# Substitutions in a minibinder against L antigen family member 3

The site on L antigen family member 3 from Flustrina poses a twofold chemical problem. An exposed strand edge offers backbone groups that need hydrogen-bond partners, while the helix beside it mixes hydrophobic side chains with charged and polar ones. A binder has to accommodate both surfaces with a single fold, in this case a minibinder of 63 residues. All structures and outcomes described here were computed, and none was tested experimentally.

Target sequence, possibly a single domain of the protein: MSMDLTATSKPLLTANVCIPFFTDKDAEIAYNTLRVDKEPPRGGCVKTLSVEGKNLNISYTATDPKKLRVGINSFMDSLTLVIETIQMFGGSIDT

Starting binder sequence: PLPGEEVVMRVPAEIRFLDENDNPVTADIMIYIARVNGELRWRAEAEYEGDSSADDYLRKLLQ

A model of the two together, with the target as the first chain:
């Protein structure tokens, strides 16, 4: 470490998103699909994913607004594909 | 809901960000996942009544 540690940290920015599926099985499918995503936002963005009943919850924490926006946009793109995949297979089938 | 879209899901979100003066602001948004001409898309709509700094962030999110 050769750097000056006078970094002035900005407060963490957050996004909390609640995705209400029609069934707990669809929420669980989405959770298992999205939690194996090895593409965490680069540079100070943390994604926390959990499922409770029919609700898939995601919390984003980022250090700057553009990283938060990129993270949200990327997640929503991925979520939309997952939802489309679930609808393609009937949505209510848990096999 | 916008004309011509079939809403599949309404996704509430709470975003905490900074305005132009670096003050923390919390905004409630509703994200709509909807089918338009057979394509599933998403968009966000603010339910926030704040100063212009919050509106700028939400506008960028909604682009």
């Amino acid at each position: 470490m050769s750097m000056d540690l006078t970094a002035t940290s900005k407060p963490l920015l957050t996004a909390n998103v609640c995705i209400p599926f029609f069934t707990d099985k669809d929420a669980e499918i989405a959770y298992n699909t999205l939690r194996v995503d090895k593409e965490p936002p680069r540079g100070g963005c943390v994604k926390t994913l959990s499922v409770e009943g029919k609700n898939l919850n995601i919390s984003y924490t980022a250090t700057d607004p553009k990283k938060l926006r990129v993270g949200i946009n990327s997640f929503m793109d991925s979520l939309t594909l997952v939802i489309e995949t679930i609808q393609m297979f009937g949505g209510s089938i848990d096999t | 809901p916008l004309p011509g879209e079939e809403v599949v899901m309404r996704v509430p979100a709470e975003i905490r960000f900074l305005d132009e003066n670096d003050n923390p602001v919390t905004a409630d948004i509703m994200i709509y996942i909807a089918r338009v001409n057979g394509e599933l898309r998403w968009r966000a709509e603010a339910e926030y009544e704040g100063d212009s700094s919050a509106d700028d962030y939400l506008r960028k999110l909604l682009q």

In the starting model, the binder's first strand paired with target Thr14, Asn16 and Cys18, and its second and third strands lay against the helix from target Asn73 to Gln87. Each round was compared with the parent sequence, the best design up to that point. All substitutions were in the binder.

## The first strand

In round 1, V11K/D22E was computed to be strongly unfavorable. Binder Val11 had packed against target Ile19, whereas Asp22 had no persistent contact. The variant could not be placed on the target with confidence. A charged lysine at a hydrophobic contact was the likelier cause, although the substitutions were not separated.

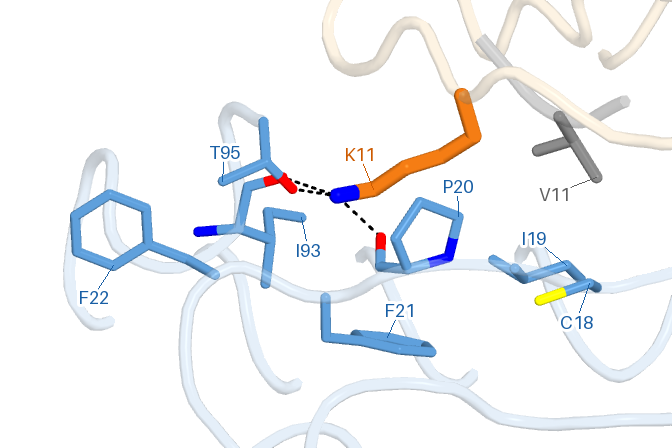
V11K near target Cys18, Ile19 and Pro20, with the old side chain in gray, the new one in orange and target residues in blue. Only one of the repeated predictions is pictured each time, with dashes for its possible hydrogen bonds; some don't hold up in repeat predictions, and the text doesn't count them.

A13L/A27V, in round 2, was predicted to bind better and became the parent sequence. Binder Ala13 had touched target Val17 on the strand, and the longer leucine reached Ile72 on the helix instead. Position 27 stayed clear of the target, while binder Leu61 gained packing on target Pro65 and a backbone hydrogen bond with Arg69. Better filling of the hydrophobic space between strand and helix was a plausible explanation.

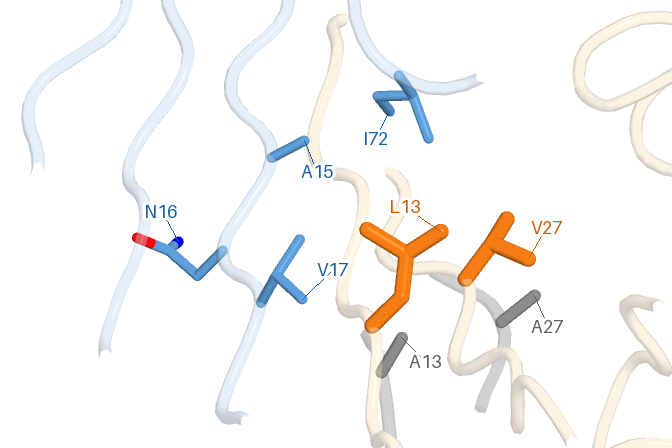
A13L/A27V, with target Ala15, Val17 and Ile72.

## The sheet face

For P12M/E14T/W42M in round 3, predicted binding was weaker. Binder positions 12 and 14 kept their backbone hydrogen bonds, and Met12 added packing on target Pro20. Binder Trp42 had rested on target Asn73 and Met76 and hydrogen-bonded to Asp77, but methionine, which has no side-chain NH, retained only Met76. Binder Ile33 also lost target Met76 and Leu79, suggesting looser packing along the helix.

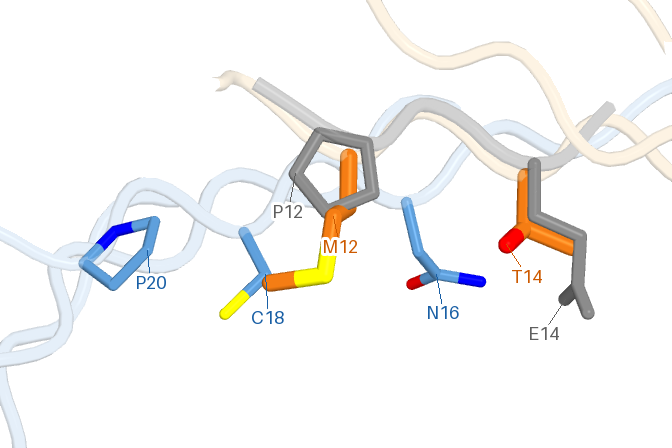
P12M/E14T, with target Asn16, Cys18 and Pro20.

Round 4 introduced I31V/W42Q, which was predicted to bind worse. Binder Val31 still touched target Met76, and Gln42 preserved both the Met76 contact and the hydrogen bond to Asp77, though not the packing on Asn73. Binder Ile33 lost target Met76, and Leu61 lost Arg69. With round 3, this suggested that the broad indole ring supplied more than a hydrogen bond, although position 42 was never changed alone.

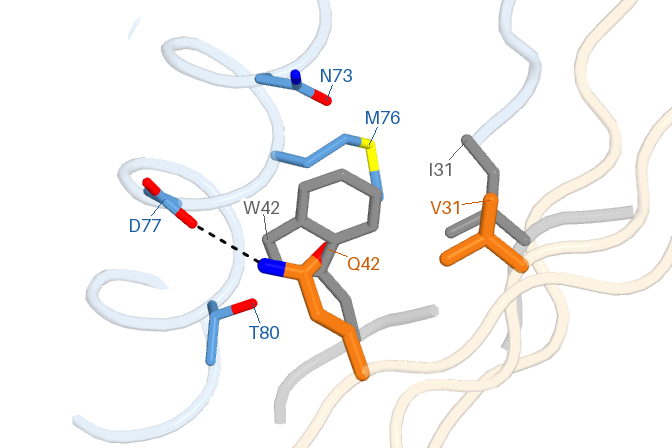
I31V/W42Q, with target Asn73, Met76 and Asp77.

## The first strand and the C-terminal loop

In round 5, I15Y/L61D was computed to be unfavorable. Binder Tyr15 packed on target Leu68, as isoleucine had. Binder Asp61 exchanged leucine's packing on target Pro65 and Arg69, and its backbone hydrogen bond, for a Lys66 contact and a salt bridge with Arg69. Binder Tyr57 also left target Pro65. An exposed ion pair may have been poor compensation for the lost nonpolar contact.

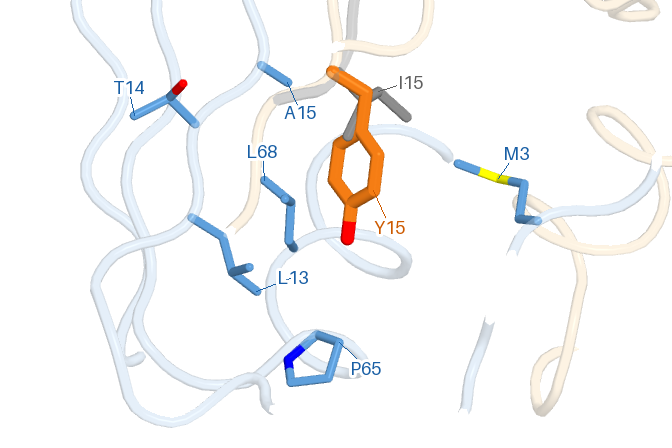
I15Y, with target Ala15, Pro65 and Leu68.

Predicted binding was essentially unchanged by L13M/D22G/D56E in round 6, and the parent sequence was retained. Binder Met13 kept target Ile72 and also touched Val17, while positions 22 and 56 had no lasting contacts before or after. A flexible hydrophobic chain of about leucine's size appeared to fit equally well.

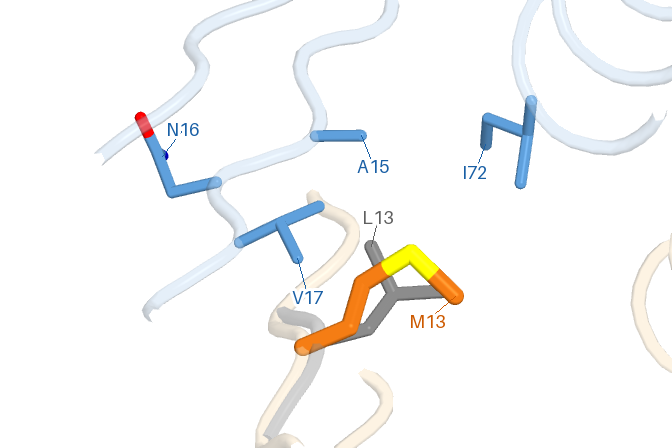
L13M, with target Val17 and Ile72.

The round 7 variant, P12V/D22A/L61F, was predicted to bind worse. Binder Pro12 had packed on target Cys18 and shared a backbone hydrogen bond with it, whereas valine only grazed the strand. Binder Phe61 kept target Pro65 but lost Arg69, and position 22 remained out of contact. Either the weakened strand pairing or the altered loop could have been responsible.

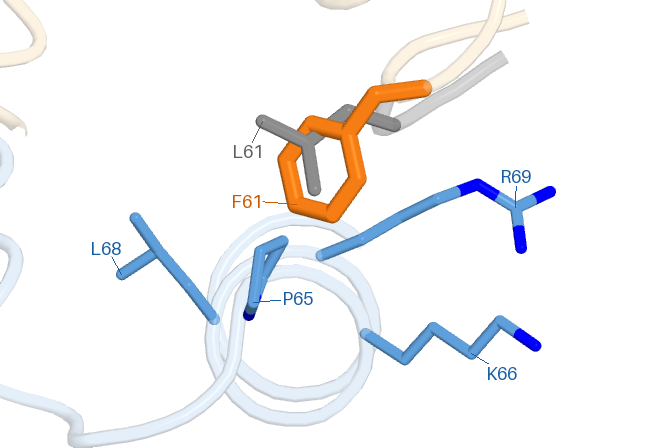
L61F, with target Pro65, Lys66 and Arg69.

R16Y/F17I gave weaker predicted binding in round 8. Binder Tyr16 kept the backbone hydrogen bond to target Thr14 and added packing there, and Ile17 touched target Leu13 as phenylalanine had. The binder's own Leu13, however, shifted from target Ile72 to Ala15. That lost link to the helix might have mattered, but the contacts at the substituted positions did not explain the result.

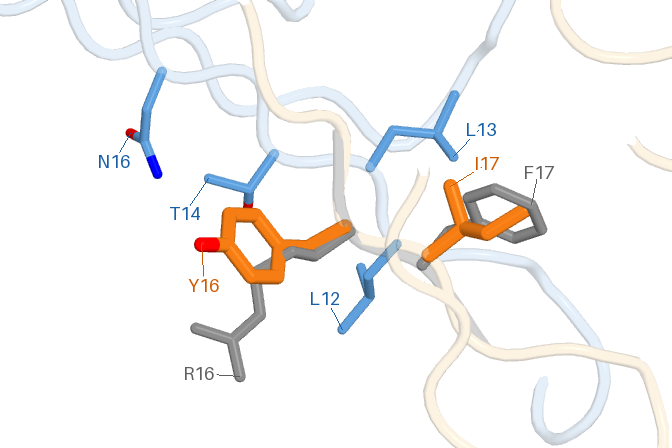
R16Y/F17I, with target Leu13 and Thr14.

In round 9, L13F/F17L/Y57H was computed to be unfavorable. Binder Phe13 spread beyond target Ile72 to Ala15, Val17, Phe75 and Met76. Binder Leu17 only brushed target Leu13, and His57 stayed on Pro65. Meanwhile, binder Pro12 lost its hydrogen bond and packing with target Cys18, and Met9 lost Pro20. The bulky ring may have gained its contacts by prying the paired strands apart.

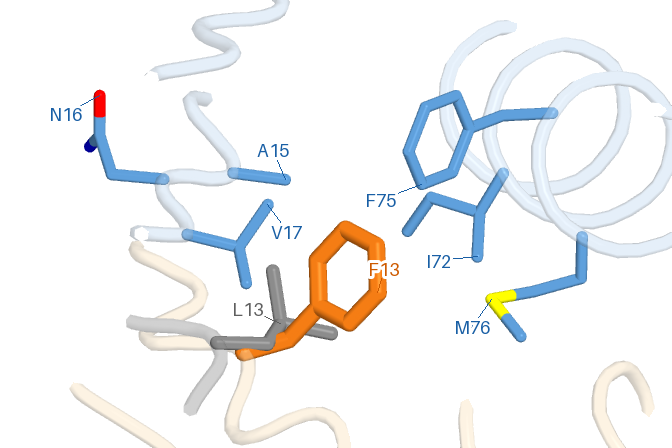
L13F, with target Val17, Ile72, Phe75 and Met76.

D22G/Y57L, in round 10, was computed to be about neutral and was not carried forward. Binder Leu57 gave up tyrosine's packing on target Pro65, Leu61 lost its backbone hydrogen bond with Arg69, and Gly22 made no contact. These loop interactions therefore seemed to contribute little.

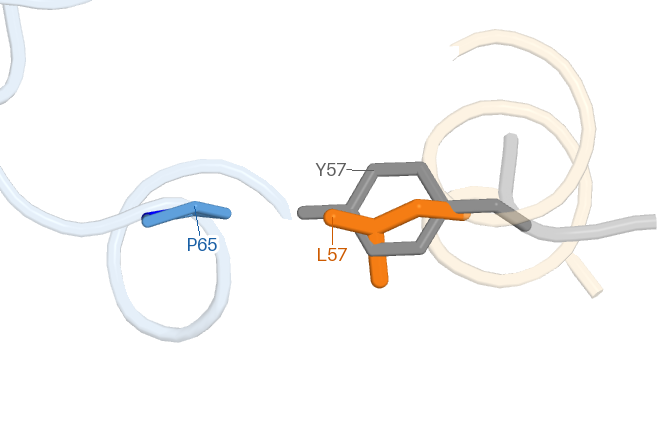
Y57L, with target Pro65.

With L13F/D22S/L62Q in round 11, predicted binding was weaker. Binder Phe13 added target Ala15 and Val17 to Ile72, Ser22 remained out of contact, and Gln62 lost leucine's marginal contact with target Arg69. As in round 9, binder Pro12 parted from target Cys18 and Met9 from Pro20. The recurrence with different accompanying substitutions pointed to phenylalanine.

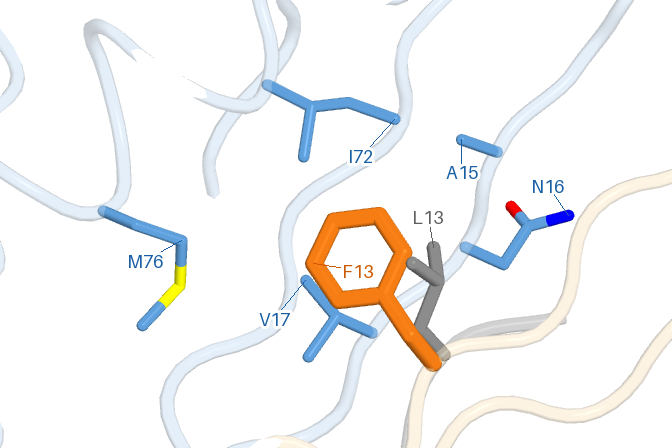
L13F, with target Ala15, Val17 and Ile72.

Round 12 tested V11Q/R16F, which was predicted to bind worse. Binder Gln11 touched target Pro20 rather than Ile19, and neighboring Met9 lost target Pro20, Phe21 and Ile83. Binder Phe16 kept the backbone hydrogen bond to target Thr14. Consistent with round 1, a polar side chain at position 11 seemed to unsettle this hydrophobic patch.

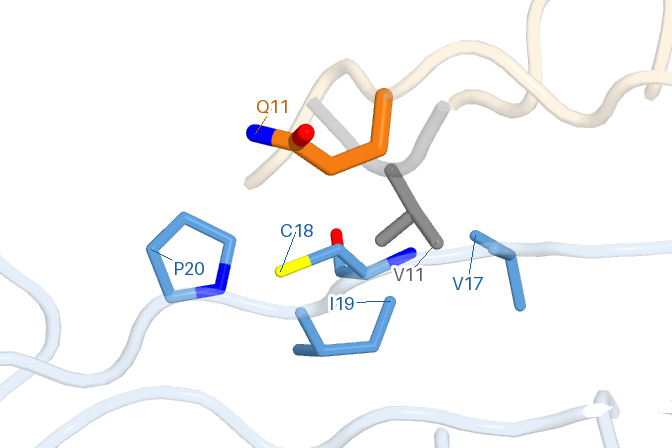
V11Q, with target Ile19 and Pro20.

## The helix around target Glu84 and the strand edge

R35K/R41P was computed to be unfavorable in round 13. Binder Arg35 had formed a salt bridge with target Glu84 and a hydrogen bond with Gln87, and lysine maintained neither despite its equal charge. Binder Pro41 lost a faint contact with target Thr80, and Ile33 moved from Ile83 to Thr80. Arginine's branched guanidinium group may have been needed to span both partners, although proline could also have distorted the third strand.

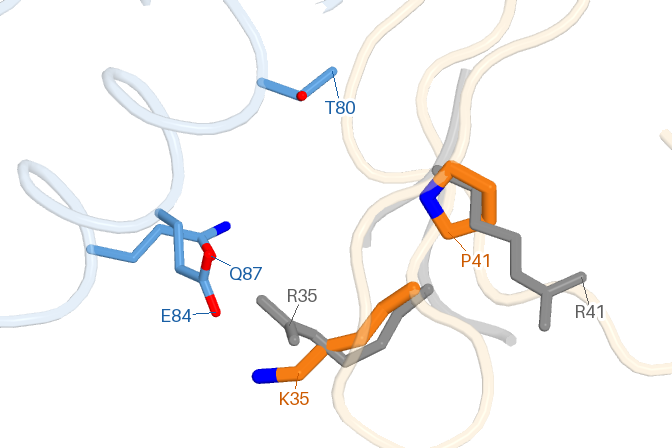
R35K/R41P, with target Thr80, Glu84 and Gln87.

In round 14, E14Q/L18W/L40N was predicted to bind worse. Binder Gln14 kept its backbone pairing with target Asn16, and Trp18 packed on Pro11, where leucine had only skimmed Leu12. Binder Asn40 traded leucine's packing on target Thr80, Ile83 and Glu84 for a hydrogen bond to Gln87, which Arg35 lost. The polar side chain thus appeared to displace an existing bond while uncovering nonpolar surface.

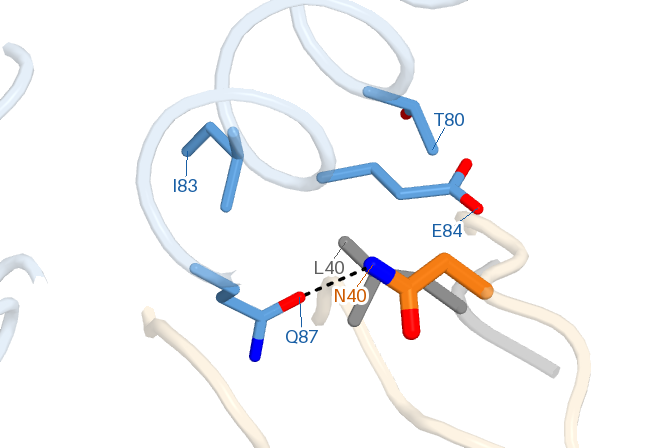
L40N, with target Thr80, Ile83, Glu84 and Gln87.

Predicted binding was weaker for L13F/I15V in round 15. Binder Phe13 touched target Val17, Tyr60 and Met76 as well as Ile72, while the shorter Val15 barely reached Leu68. Binder Pro12 again lost target Cys18, and Met9 lost Pro20. Every Phe13 variant had shown this disruption, supporting a size limit at that position.

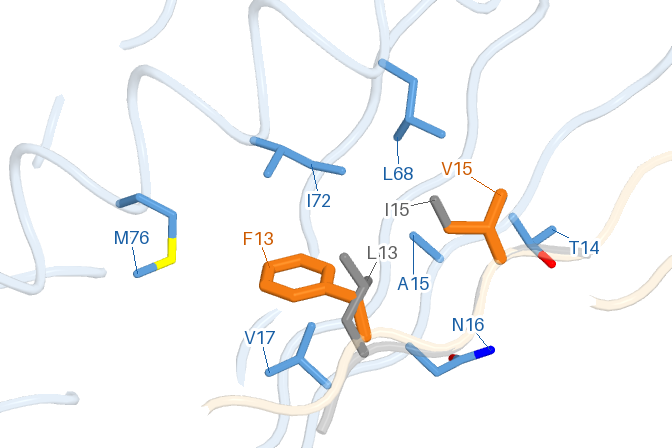
L13F/I15V, with target Val17, Leu68, Ile72 and Met76.

The round 16 combination, V8I/E14T/L40R, was computed to be unfavorable. Binder position 8 remained peripheral, and Thr14 kept its backbone pairing. Binder Arg40 formed a salt bridge with target Glu84 and a hydrogen bond with Gln87, but lost Ile83. Binder Ile33 also lost target Ile83, and Arg35 lost Gln87. As with asparagine, new polar bonds apparently did not replace leucine's cover of the helix.

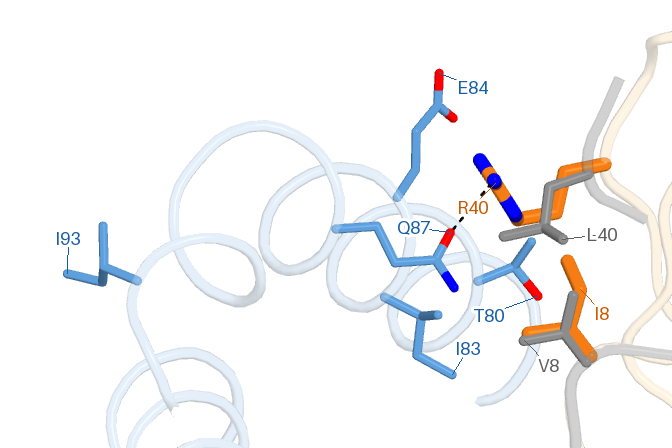
V8I/L40R, with target Thr80, Ile83, Glu84 and Gln87.

## The ends of the first strand and the loop near target Arg69

In round 17, M9I/A46G was predicted to bind better and became the parent sequence. Binder Met9 had packed on target Ile19, Pro20, Phe21 and Ile83, whereas isoleucine kept only Pro20 in this model. Position 46 made no contact, and binder Leu61 lost target Pro65 and its hydrogen bond with Arg69. The contacts did not explain the gain. Isoleucine's preference for strands or glycine's freedom in a loop may have helped the fold.

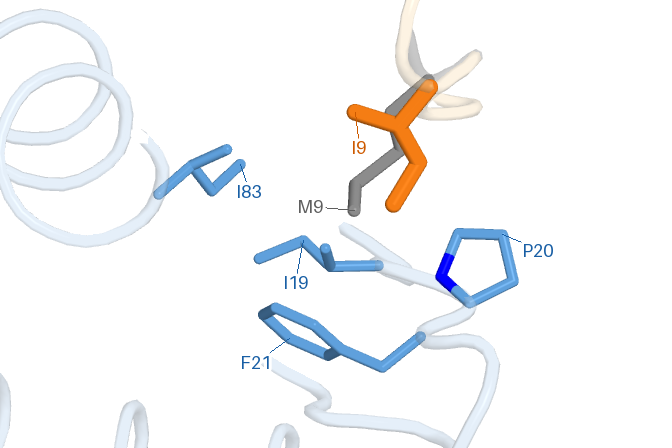
M9I, with target Ile19, Pro20, Phe21 and Ile83.

L2P/I15Y/S52V gave stronger predicted binding in round 18 and was carried forward. Binder Ile15 had by then only grazed target Leu68, and tyrosine packed against it, while positions 2 and 52 stayed off the target. Binder Leu13 gained target Val17, Asp55 formed a salt bridge with Arg69, and Leu58 packed on that arginine, although Phe17 lost target Leu13. Because I15Y had also appeared in the unfavorable round 5, any benefit probably depended on the surrounding sequence or was masked there by L61D.

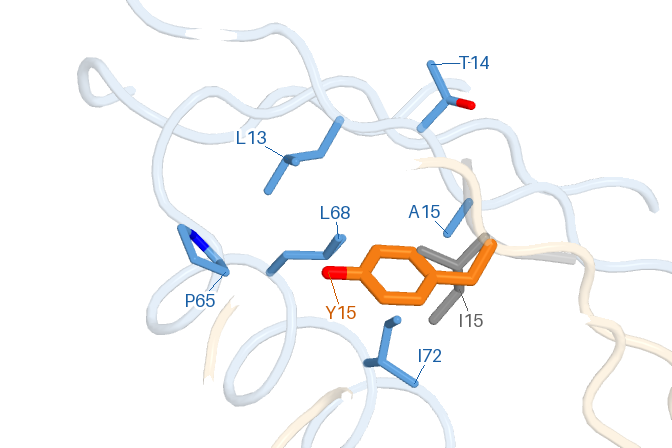
I15Y, with target Ala15, Leu68 and Ile72.

In round 19, D55W/L58R was predicted to bind far worse. Binder Trp55 packed on target Arg69 and Ile72 but gave up aspartate's salt bridge and its contact with Pro65. Binder Arg58 lost leucine's packing on target Arg69, and the distant salt bridge between binder Arg35 and target Glu84 disappeared too. Removing a negative charge and adding a positive one beside Arg69 probably disturbed the whole pose.

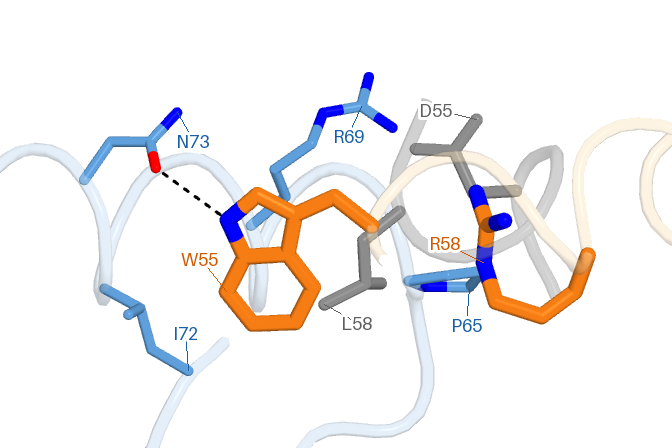
D55W/L58R, with the previous binder overlaid on the new pose, near target Pro65, Arg69 and Ile72.

## The whole interface

The best design was that of round 18, which carried L2P/M9I/A13L/I15Y/A27V/A46G/S52V and was predicted to bind far better than the starting sequence. In its confidently modelled interface, binder Ile9 packed on target Ile19, Pro20, Phe21 and Ile83, as methionine originally had.

Final binder sequence: PPPGEEVVIRVPLEYRFLDENDNPVTVDIMIYIARVNGELRWRAEGEYEGDVSADDYLRKLLQ

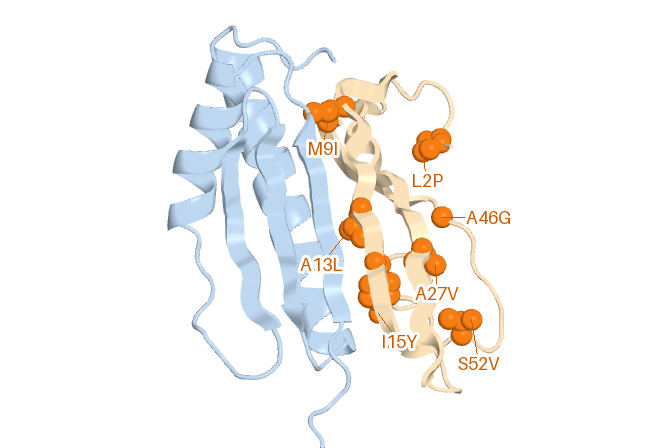
The final complex, with the target in pale blue, the binder in pale orange and side chains that differ from the start as orange spheres.

The predictions favored intact backbone pairing of binder positions 12, 14 and 16 with target Cys18, Asn16 and Thr14. Alongside it, they favored hydrophobic side chains at 9 and 11, leucine or methionine at 13 against target Val17 and Ile72, and, in the final context, tyrosine at 15 against Leu68. On the target helix, the preferred arrangement was binder Ile31, Ile33 and Leu40 covering the nonpolar stretch from Met76 to Ile83, Trp42 reaching Asp77, and Arg35 engaging Glu84 and Gln87. Target Arg69 was best matched by an acidic residue at 55 and a nonpolar one at 58.

With the caveat that substitutions were always tested in groups, the predictions argued against polar residues at 11 or 40, phenylalanine at 13, smaller replacements for Trp42, lysine at 35, and added positive charge near target Arg69. Extra side-chain contacts were generally not favored when they cost strand pairing or existing hydrophobic packing.